The starting design is an 88-residue minibinder set against arylamine N-acetyltransferase from Staphylococcaceae.

Target sequence: MIKEMDRFLGNPSGGLDEYISSYMKRVPFENIDVQNEVPISLALEDIFDKIIICGRGGFCYEMNTLFRQYLNAKGYNAYNVSATVKHPDGWTREGSHMSTLVKSDDLYVADVGFGDLPLKAMPIRPVEEAVVIDDVNGRYRAVETDSGFEVQKDGGEGFETLYRGGFTPREIEDFQDNLEYNQHHPDSIFVRKLIVTQPKSDGRVSMSESSLTITKHGEKEKFEVNRHNYGKFLNDHFNLNVEVKRLEK

Starting binder sequence: MLTKKEKLKRFFFKFEEILKIFAFFNDGDDNPRSVEFFLKNFEKFYKRLMGGDDEDDYESYLYRFFRYFLRYFGFKNLRDLFRYLRKR

Backbone model:
């Protein structure tokens, strides 16, 4: 398992930041199995087969479970935690996200499964001591709160919360109810929309059921997505070869 | 006695045949595009294995690819798949 992951990730050896960047640059965030009504397994061997052997991506539970195991095998004290995503109109369902924390000289956010995070670990610090991570896709930080931590992104008029998280180590069983919600519930964004996104060295590429957006150093270019071109977009931009049933209609 | 590379080629050929048979029986109304995409992924994965230095695990990786195919299309194991194909 770990030897195969090393090879897939290009044999990274430069520490936590390199493990994060190698993973995120090779494994896209995607919810295609949810869109296709293919059941999601959180069994480690099933995730490994999907992502590493078969070259798929995944969404937060899959990506962070696999990454935590990889970091543990590399000797890091890594564990998964529950998190709650913030949308413009308020907090989403409690535990709507799984993140990865690494305890070393600091406590770091090492989350590869959110989609819009930097290619580096973020140390969790009191707000007055916050460390800003400059990334091609923006400025990010992780800060302590009274009940846990927040991951934040600079929106131009200050840092805005992407999600809040707790420090309690969580097991896969703790996410089953939210996994069920995000696979089947009509109110879940993952049920309603196709979401494929991946950071690139110069920006990111994102795809929905209707558009592909290529961002390079903040400059965006959009393309229509349809039955005839989505397969090429998935292959060219995400190295994915998988059917999207809603687009085959 | 076949070399590891010869065994790998034979396994690739048999798996590709299984996928093509499955596509034939599912043509028209099930998921022929999904099988097409799996064939593309299998060829890409096979090329990755043929370029590797460590042949000791290549059979297990091919089995894992096939195990993913079985699970994706709702088959418990090879016996279940062959039972489905025999009914056709």
């Amino acid at each position: 398992m770990i030897k195969e992951m090393d090879r897939f990730l290009g044999n990274p050896s430069g520490g936590l930041d390199e493990y994060i960047s190698s993973y995120m640059k090779r494994v896209p965030f995607e919810n295609i199995d949810v869109q296709n009504e293919v059941p999601i397994s959180l069994a480690l061997e099933d995730i490994f087969d999907k992502i590493i052997i078969c070259g798929r991506g995944g969404f937060c539970y899959e990506m962070n479970t696999l990454f935590r195991q990889y970091l543990n095998a590399k000797g890091y004290n890594a564990y998964n935690v529950s998190a709650t995503v913030k949308h413009p109109d308020g907090w989403t369902r409690e535990g709507s996200h799984m993140s990865t924390l690494v305890k070393s000289d600091d406590l770091y956010v090492a989350d590869v499964g959110f989609g819009d995070l930097p290619l580096k670990a973020m140390p969790i610090r009191p707000v007055e001591e916050a460390v800003v991570i400059d990334d091609v896709n923006g400025r990010y930080r992780a800060v302590e709160t009274d009940s846990g931590f927040e991951v934040q992104k600079d929106g131009g008029e200050g840092f805005e919360t992407l999600y809040r998280g707790g420090f309690t180590p969580r097991e896969i069983e703790d996410f089953q109810d939210n996994l069920e919600y995000n696979q089947h519930h009509p109110d879940s964004i993952f049920v309603r929309k196709l979401i494929v996104t991946q950071p690139k060295s110069d920006g990111r590429v994102s795809m929905s059921e209707s558009s592909l957006t290529i961002t390079k150093h903040g400059e965006k270019e959009k393309f229509e997505v349809n039955r005839h071109n989505y397969g090429k977009f998935l292959n060219d931009h995400f190295n994915l070869n998988v059917e999207v049933k809603r687009l085959e209609k | 006695m076949l070399t590891k590379k010869e065994k790998l080629k034979r396994f690739f050929f048999k798996f590709e045949e299984i996928l093509k048979i499955f596509a034939f029986f599912n043509d028209g109304d099930d998921n022929p595009r999904s099988v097409e995409f799996f064939l593309k992924n299998f060829e890409k994965f096979y090329k990755r294995l043929m370029g590797g230095d460590d042949e000791d695990d290549y059979e297990s990786y091919l089995y894992r690819f096939f195990r993913y195919f079985l699970r994706y299309f709702g088959f418990k194991n090879l016996r279940d798949l062959f039972r489905y194909l025999r009914k056709r």

The binder sits on its second and third helices. Helix 2 runs along target N239 to E243, with binder F37 packed against that loop. Helix 3 lays binder F65 and Y68 over target I53 and C54, while binder R64, R67 and R71 face the acidic target pair D46 and D49. Below, target residues are always labelled as such, and all others are the binder's.

Every structure and outcome here is computed, with nothing measured in a lab.

## Candidate 1

Problem: Is F11L predicted to strengthen or weaken the complex with the target?

Solution: It is predicted to strengthen it. Position 11, in helix 1, makes no lasting target contact with either side chain, so the effect is presumably indirect. R48 gains a salt bridge to target E4 and packing on target F8, while N41 loses packing on target N241 and Y61 its hydrogen bond to target E4. F11L enters the running best.

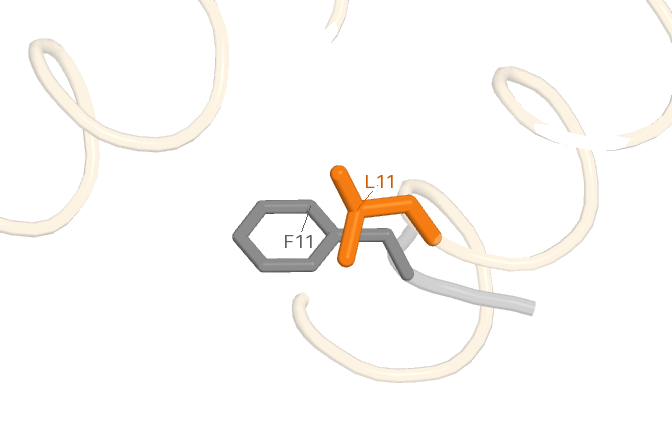
F11L has no target residue near enough to draw; close-ups show the old side chain in gray, the new in orange and target residues in blue. These views use one predicted model apiece and draw its polar contacts as dashes; some don't hold up in repeat predictions, and the text doesn't count them.

## Candidate 2

Problem: Would Y68S make the binder better?

Solution: Probably not; it looks worse. In helix 3, the tyrosine rests against target D49, K50 and C54, whereas serine only grazes target D49 and C54. N41 regains packing on target N241, but that apparently cannot replace the surface the ring covers. Y68 stays.

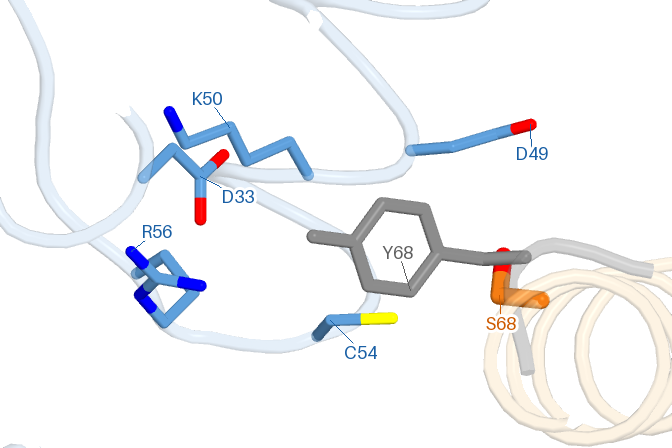
Y68S with target D49, K50 and C54.

## Candidate 3

Problem: Report the expected binding outcome of R64I with F65V relative to the running best.

Solution: Likely severely impaired. No reliable bound arrangement emerges. In the running best, R64 forms a salt bridge with target D49, packs against it and target F48, and hydrogen-bonds to the backbone of target E45. F65 covers target I53 and C54. Both replacements are β-branched, which helices tend to disfavor, but their effects cannot be separated. Neither is kept.

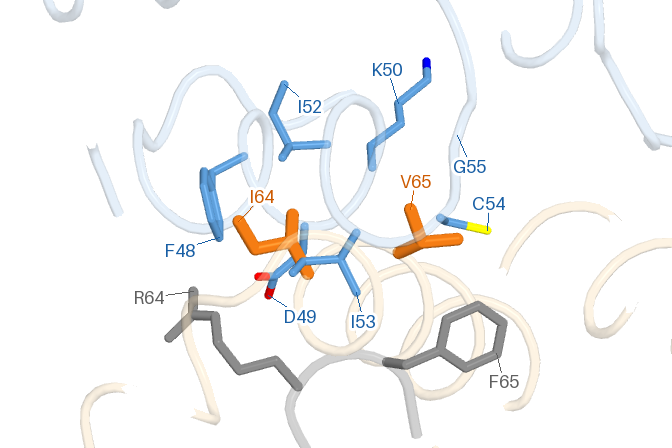
R64I and F65V laid onto the earlier pose, near target F48, D49, I53 and C54.

## Candidate 4

Problem: Where is the P32N, K44A variant predicted to land relative to the running best?

Solution: About on par. P32 only brushes target E243, and asparagine there holds no contact. Alanine gives up the K44 hydrogen bond to target N239, and Y68 loses packing on target D49. The lysine's bond seems dispensable, unless P32N offsets its loss. The running best stands.

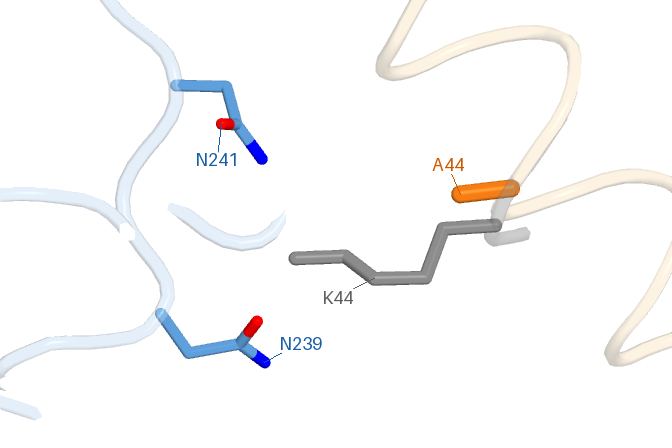
K44A with target N239 and N241.

## Candidate 5

Problem: Is R64L expected to strengthen or weaken the complex?

Solution: The prediction is a drastic weakening, with no dependable binding position. Leucine suits helices, but it puts a branched, nonpolar group where arginine meets target D49 and the backbone of target E45. It may fit this polar site poorly. This change alone is enough to unsettle the modelled complex, and it is dropped.

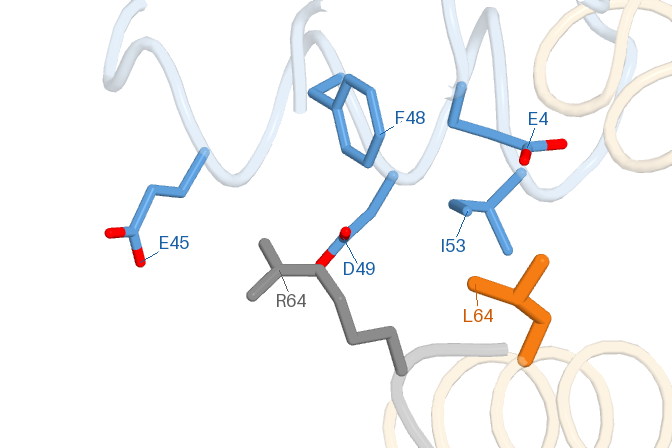
R64L laid onto the earlier pose, near target E45, F48 and D49.

## Candidate 6

Problem: Would F37Y with L49V improve the binder?

Solution: Probably not; the pair looks worse. Tyrosine packs against target N241, V242 and E243 just as phenylalanine does, and valine loses only a glancing touch on target E4. The contacts do not explain the decline. The added hydroxyl or valine's poorer helix propensity could be responsible. Both changes are discarded.

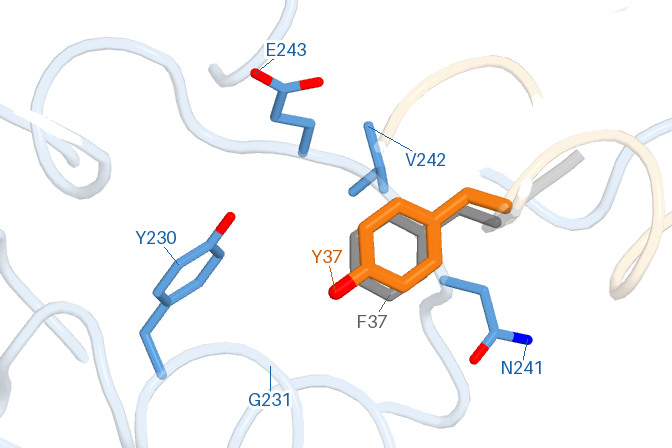
F37Y with target N241, V242 and E243.

## Candidate 7

Problem: Report the expected binding outcome of R64K with Y72W.

Solution: Likely far poorer than the running best. The binder finds no convincing placement. Lysine retains the charge facing target D49 but lacks arginine's flat, hydrogen-bonding tip, and tryptophan enlarges the ring that rests on target V38. Either could be the cause, and neither goes forward.

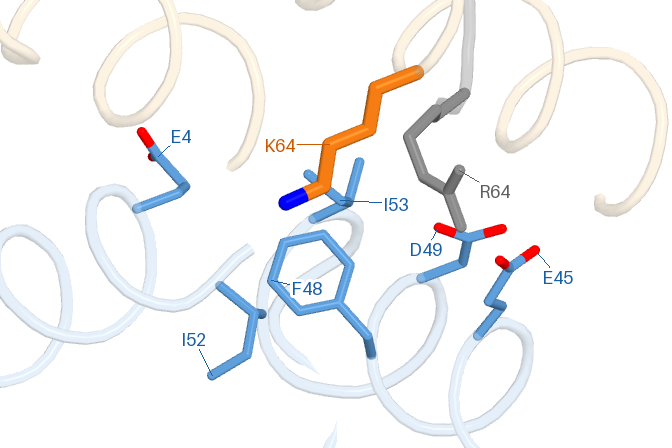
R64K laid onto the earlier pose, near target E45, F48 and D49.

## Candidate 8

Problem: Where does the N41W, D54T variant land in the prediction?

Solution: Far below the running best. N41 hydrogen-bonds to target N241, including its backbone. Tryptophan instead bonds to the backbone of target C54 and packs on target C54 and R56. In the binder's loop, threonine skims target R7, where D54 has no stable contact.

Elsewhere, F37 trades target N241 for target Y230, R33 approaches the like-charged target R227, and R48 loses target E4 and F8. The bulky ring may be displacing helix 2, though it is not tested alone. The pair is dropped.

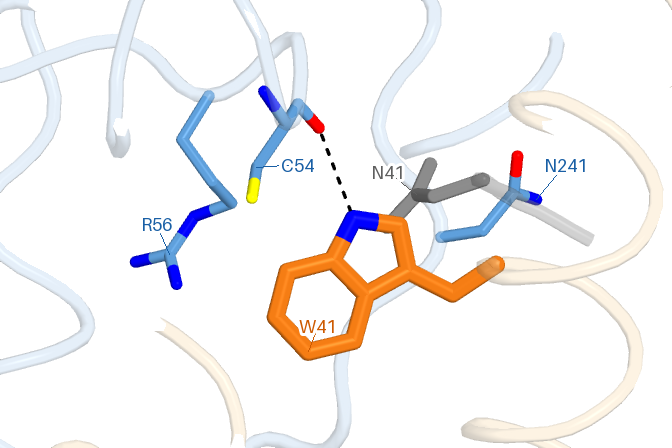
N41W with target C54, R56 and N241.

## Candidate 9

Problem: Does K44P strengthen or weaken the modelled complex?

Solution: It weakens it sharply, leaving no trustworthy docking. Losing the hydrogen bond to target N239 is an unlikely explanation, since candidate 4 tolerates that. Proline lacks a backbone amide hydrogen and probably distorts helix 2 amid its contact residues. K44 stays.

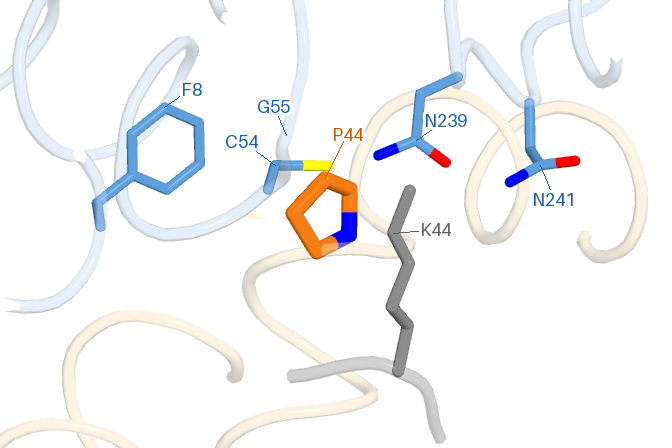
K44P laid onto the earlier pose, near target N239 and N241.

## Candidate 10

Problem: Would L49K with R64Q make a better binder?

Solution: Probably not; it looks much worse, and its position on the target is unresolved. Glutamine is polar but cannot form the salt bridge to target D49. L49 hardly reaches target E4, so lysine might instead disturb the binder's own packing. The two effects are entangled, and neither change is retained.

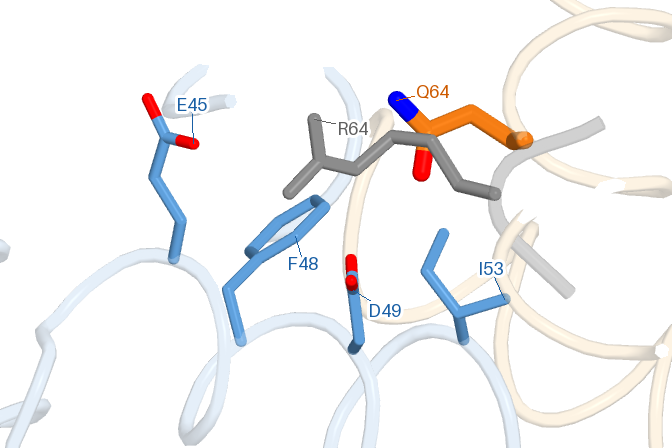
R64Q laid onto the earlier pose, near target E45, F48 and D49.

## Candidate 11

Problem: Report the expected binding outcome of S34Q with G52Y.

Solution: Likely improved relative to the running best. Glutamine packs against target E243, replacing serine's hydrogen bond to it. In the loop, glycine scarcely meets target R7, whereas tyrosine packs on target E4 and R7 and hydrogen-bonds to target E4. A ring with a hydroxyl suits these long charged side chains, although neither change can be credited alone. Both join the running best.

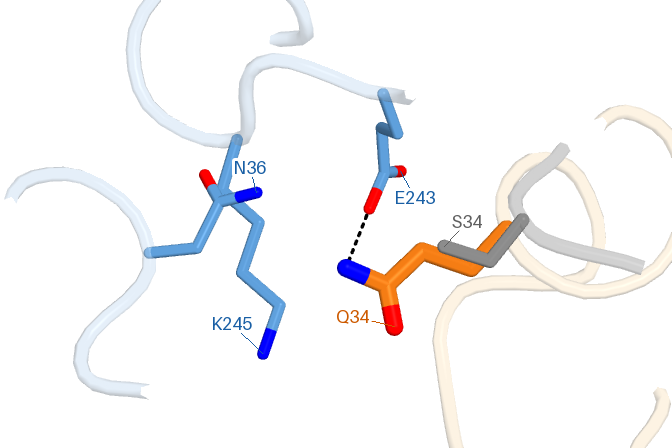
S34Q with target N36, E243 and K245.

## Candidate 12

Problem: Where is Y72N predicted to land relative to the running best?

Solution: Far below it. Tyrosine packs on target V38, and the short, polar asparagine keeps no contact. Q34, R64 and R71 also lose packing on target E243, F48 and D46, respectively, although F37 and K44 gain some on target G231 and N239. The ring on the nonpolar valine seems to steady the wider interface. Y72 stays.

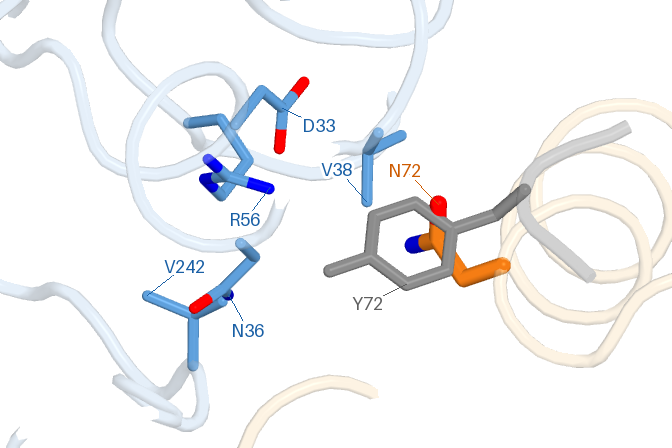
Y72N with target D33, N36 and V38.

## Candidate 13

Problem: Are Y68L and R71P together predicted to strengthen or weaken the complex?

Solution: They are predicted to weaken it greatly, and no credible complex forms. Leucine replaces the ring lying on target D49, K50 and C54. Proline removes the salt bridge and packing with target D46 and may kink helix 3. Their shares are unknown, and both are discarded.

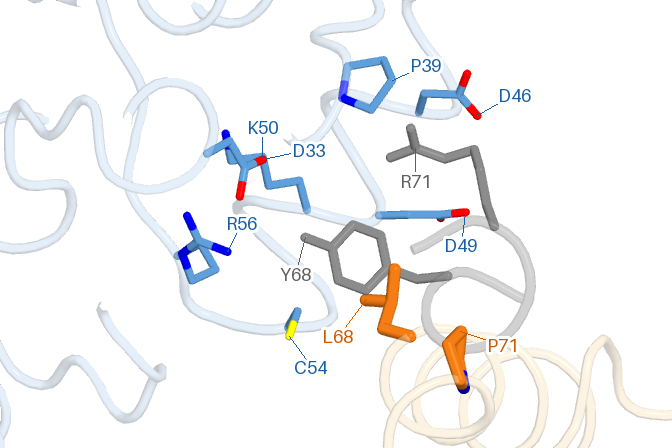
Y68L and R71P laid onto the earlier pose, near target D46, D49, K50 and C54.

## Candidate 14

Problem: Would R48E with D56T make the binder better?

Solution: Probably not; it looks far worse. R48 pairs with target E4, packs on target F8 and hydrogen-bonds to the backbone of target I52; glutamate does none of this. Threonine exchanges the D56 salt bridges to target K3 and R7 for a hydrogen bond to the latter. Y68 also gains a bond to target R56 while losing packing on target D49. Both changes undo charge pairing, plausibly the cause, and neither is kept.

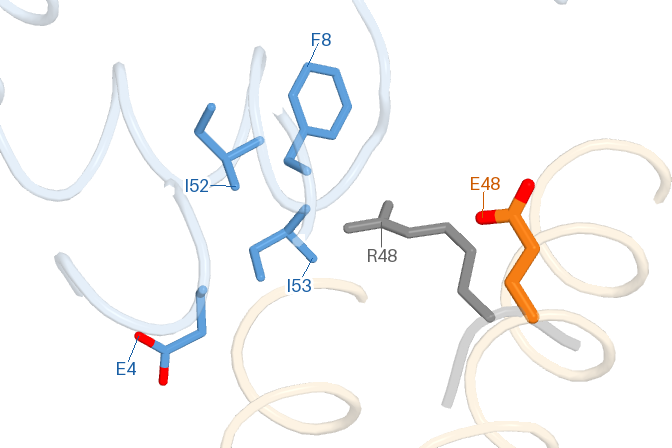
R48E with target E4, F8 and I52.

## Candidate 15

Problem: Report the expected binding outcome of R67H with Y72M.

Solution: Likely impaired relative to the running best. Position 67 has no persistent contact before or after, and methionine still packs on target V38, but R64 loses packing on target D49 and I53. Methionine may replace the ring imperfectly, or less positive charge near the target's acidic patch may matter. The running best is unchanged.

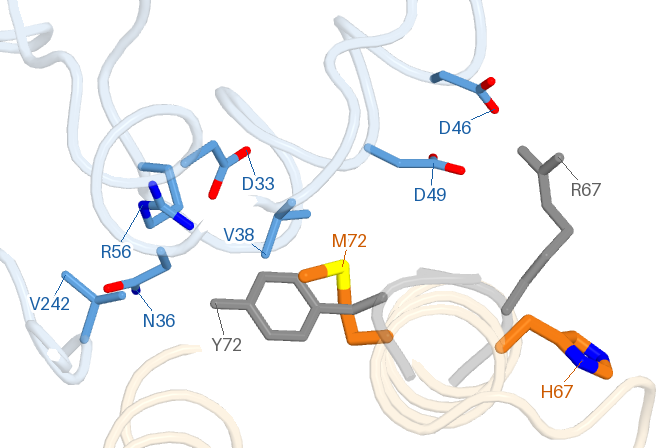
R67H and Y72M with target V38, D46 and D49.

## Candidate 16

Problem: Where does the prediction place the F45L, D57E variant?

Solution: Above the running best. Leucine only grazes target I53, where phenylalanine packs against it, and position 57 holds no contact either way. The new contacts lie elsewhere: R33 and Q34 make backbone hydrogen bonds to target E243, and K44 bonds to the backbone of target N239. A smaller residue may let helix 2 settle better, but F45L is not isolated. Both changes are carried forward.

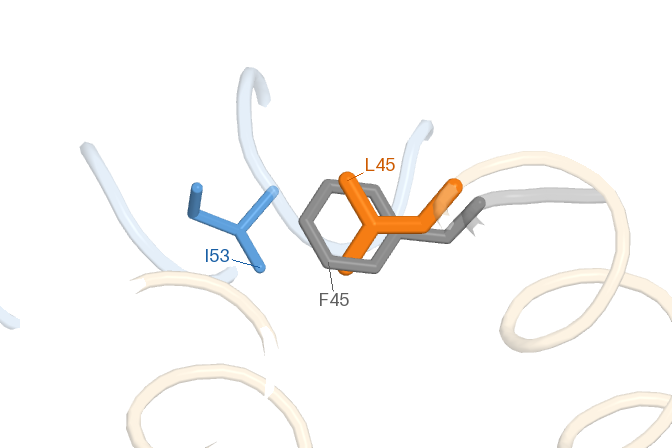
F45L with target I53.

## Candidate 17

Problem: Does R33K with R64G strengthen or weaken the predicted complex?

Solution: It does neither. Lysine keeps the salt bridge to target E248 and adds packing there, though the backbone bond to target E243 goes. Glycine loses the salt bridge to target D49, only skimming it and target I53. Meanwhile L45 packs on target I53, R67 packs on target E45, Y68 bonds to target D33, and K44 loses its bond to the backbone of target N239.

Arginine at 64 is therefore not indispensable here. Glycine may avoid a poor fit that larger substitutes suffer, or the changes made since those candidates may cushion the loss. The running best stands.

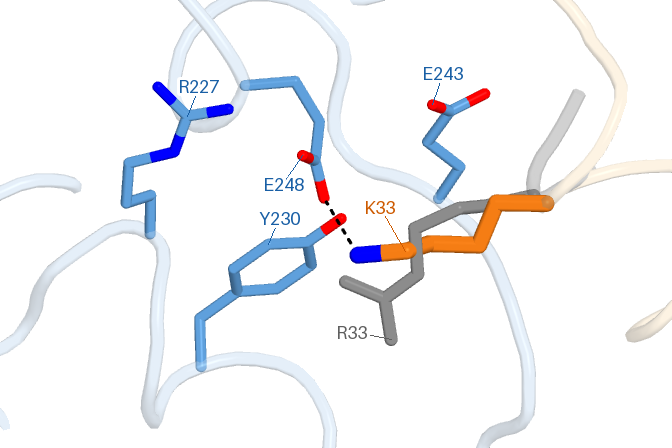
R33K with target E243 and E248.

## What the target wants

The best design overall is candidate 16, carrying F11L, S34Q, F45L, G52Y and D57E. It is predicted to bind far better than the start, with a confidently modelled interface.

Final binder sequence: MLTKKEKLKRLFFKFEEILKIFAFFNDGDDNPRQVEFFLKNFEKLYKRLMGYDDEDEYESYLYRFFRYFLRYFGFKNLRDLFRYLRKR

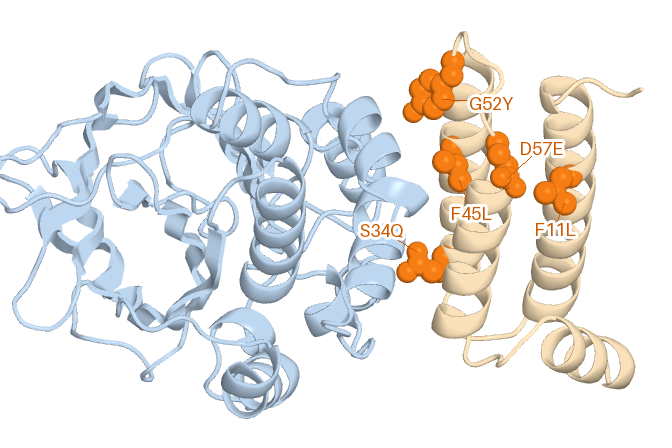
The final complex, with the target pale blue, the binder pale orange and the side chains that differ from the start as orange spheres.

The predictions favor aromatic cover on helix 3, most clearly Y68 over target K50 and C54 and Y72 on target V38, with F65 on target I53 supported less directly. They also favor matched charges: R48 facing target E4, D56 facing target K3 and R7, and R64 and R71 facing target D49 and D46.

Along the target's 239–243 loop, the favored design uses Q34 and F37 for packing and a compact, polar N41 for hydrogen bonds, while Y52 extends the interface to target E4 and R7. Positions 33 and 44 appear more forgiving, and smaller nonpolar residues at 11 and 45 accompany predicted gains.

The predictions argue against proline within the contact helices, small polar residues at 68 or 72, and leucine at 64. On the evidence of paired changes, they also discourage isoleucine, lysine or glutamine at 64, a bulky ring at 41 and a negative charge at 48.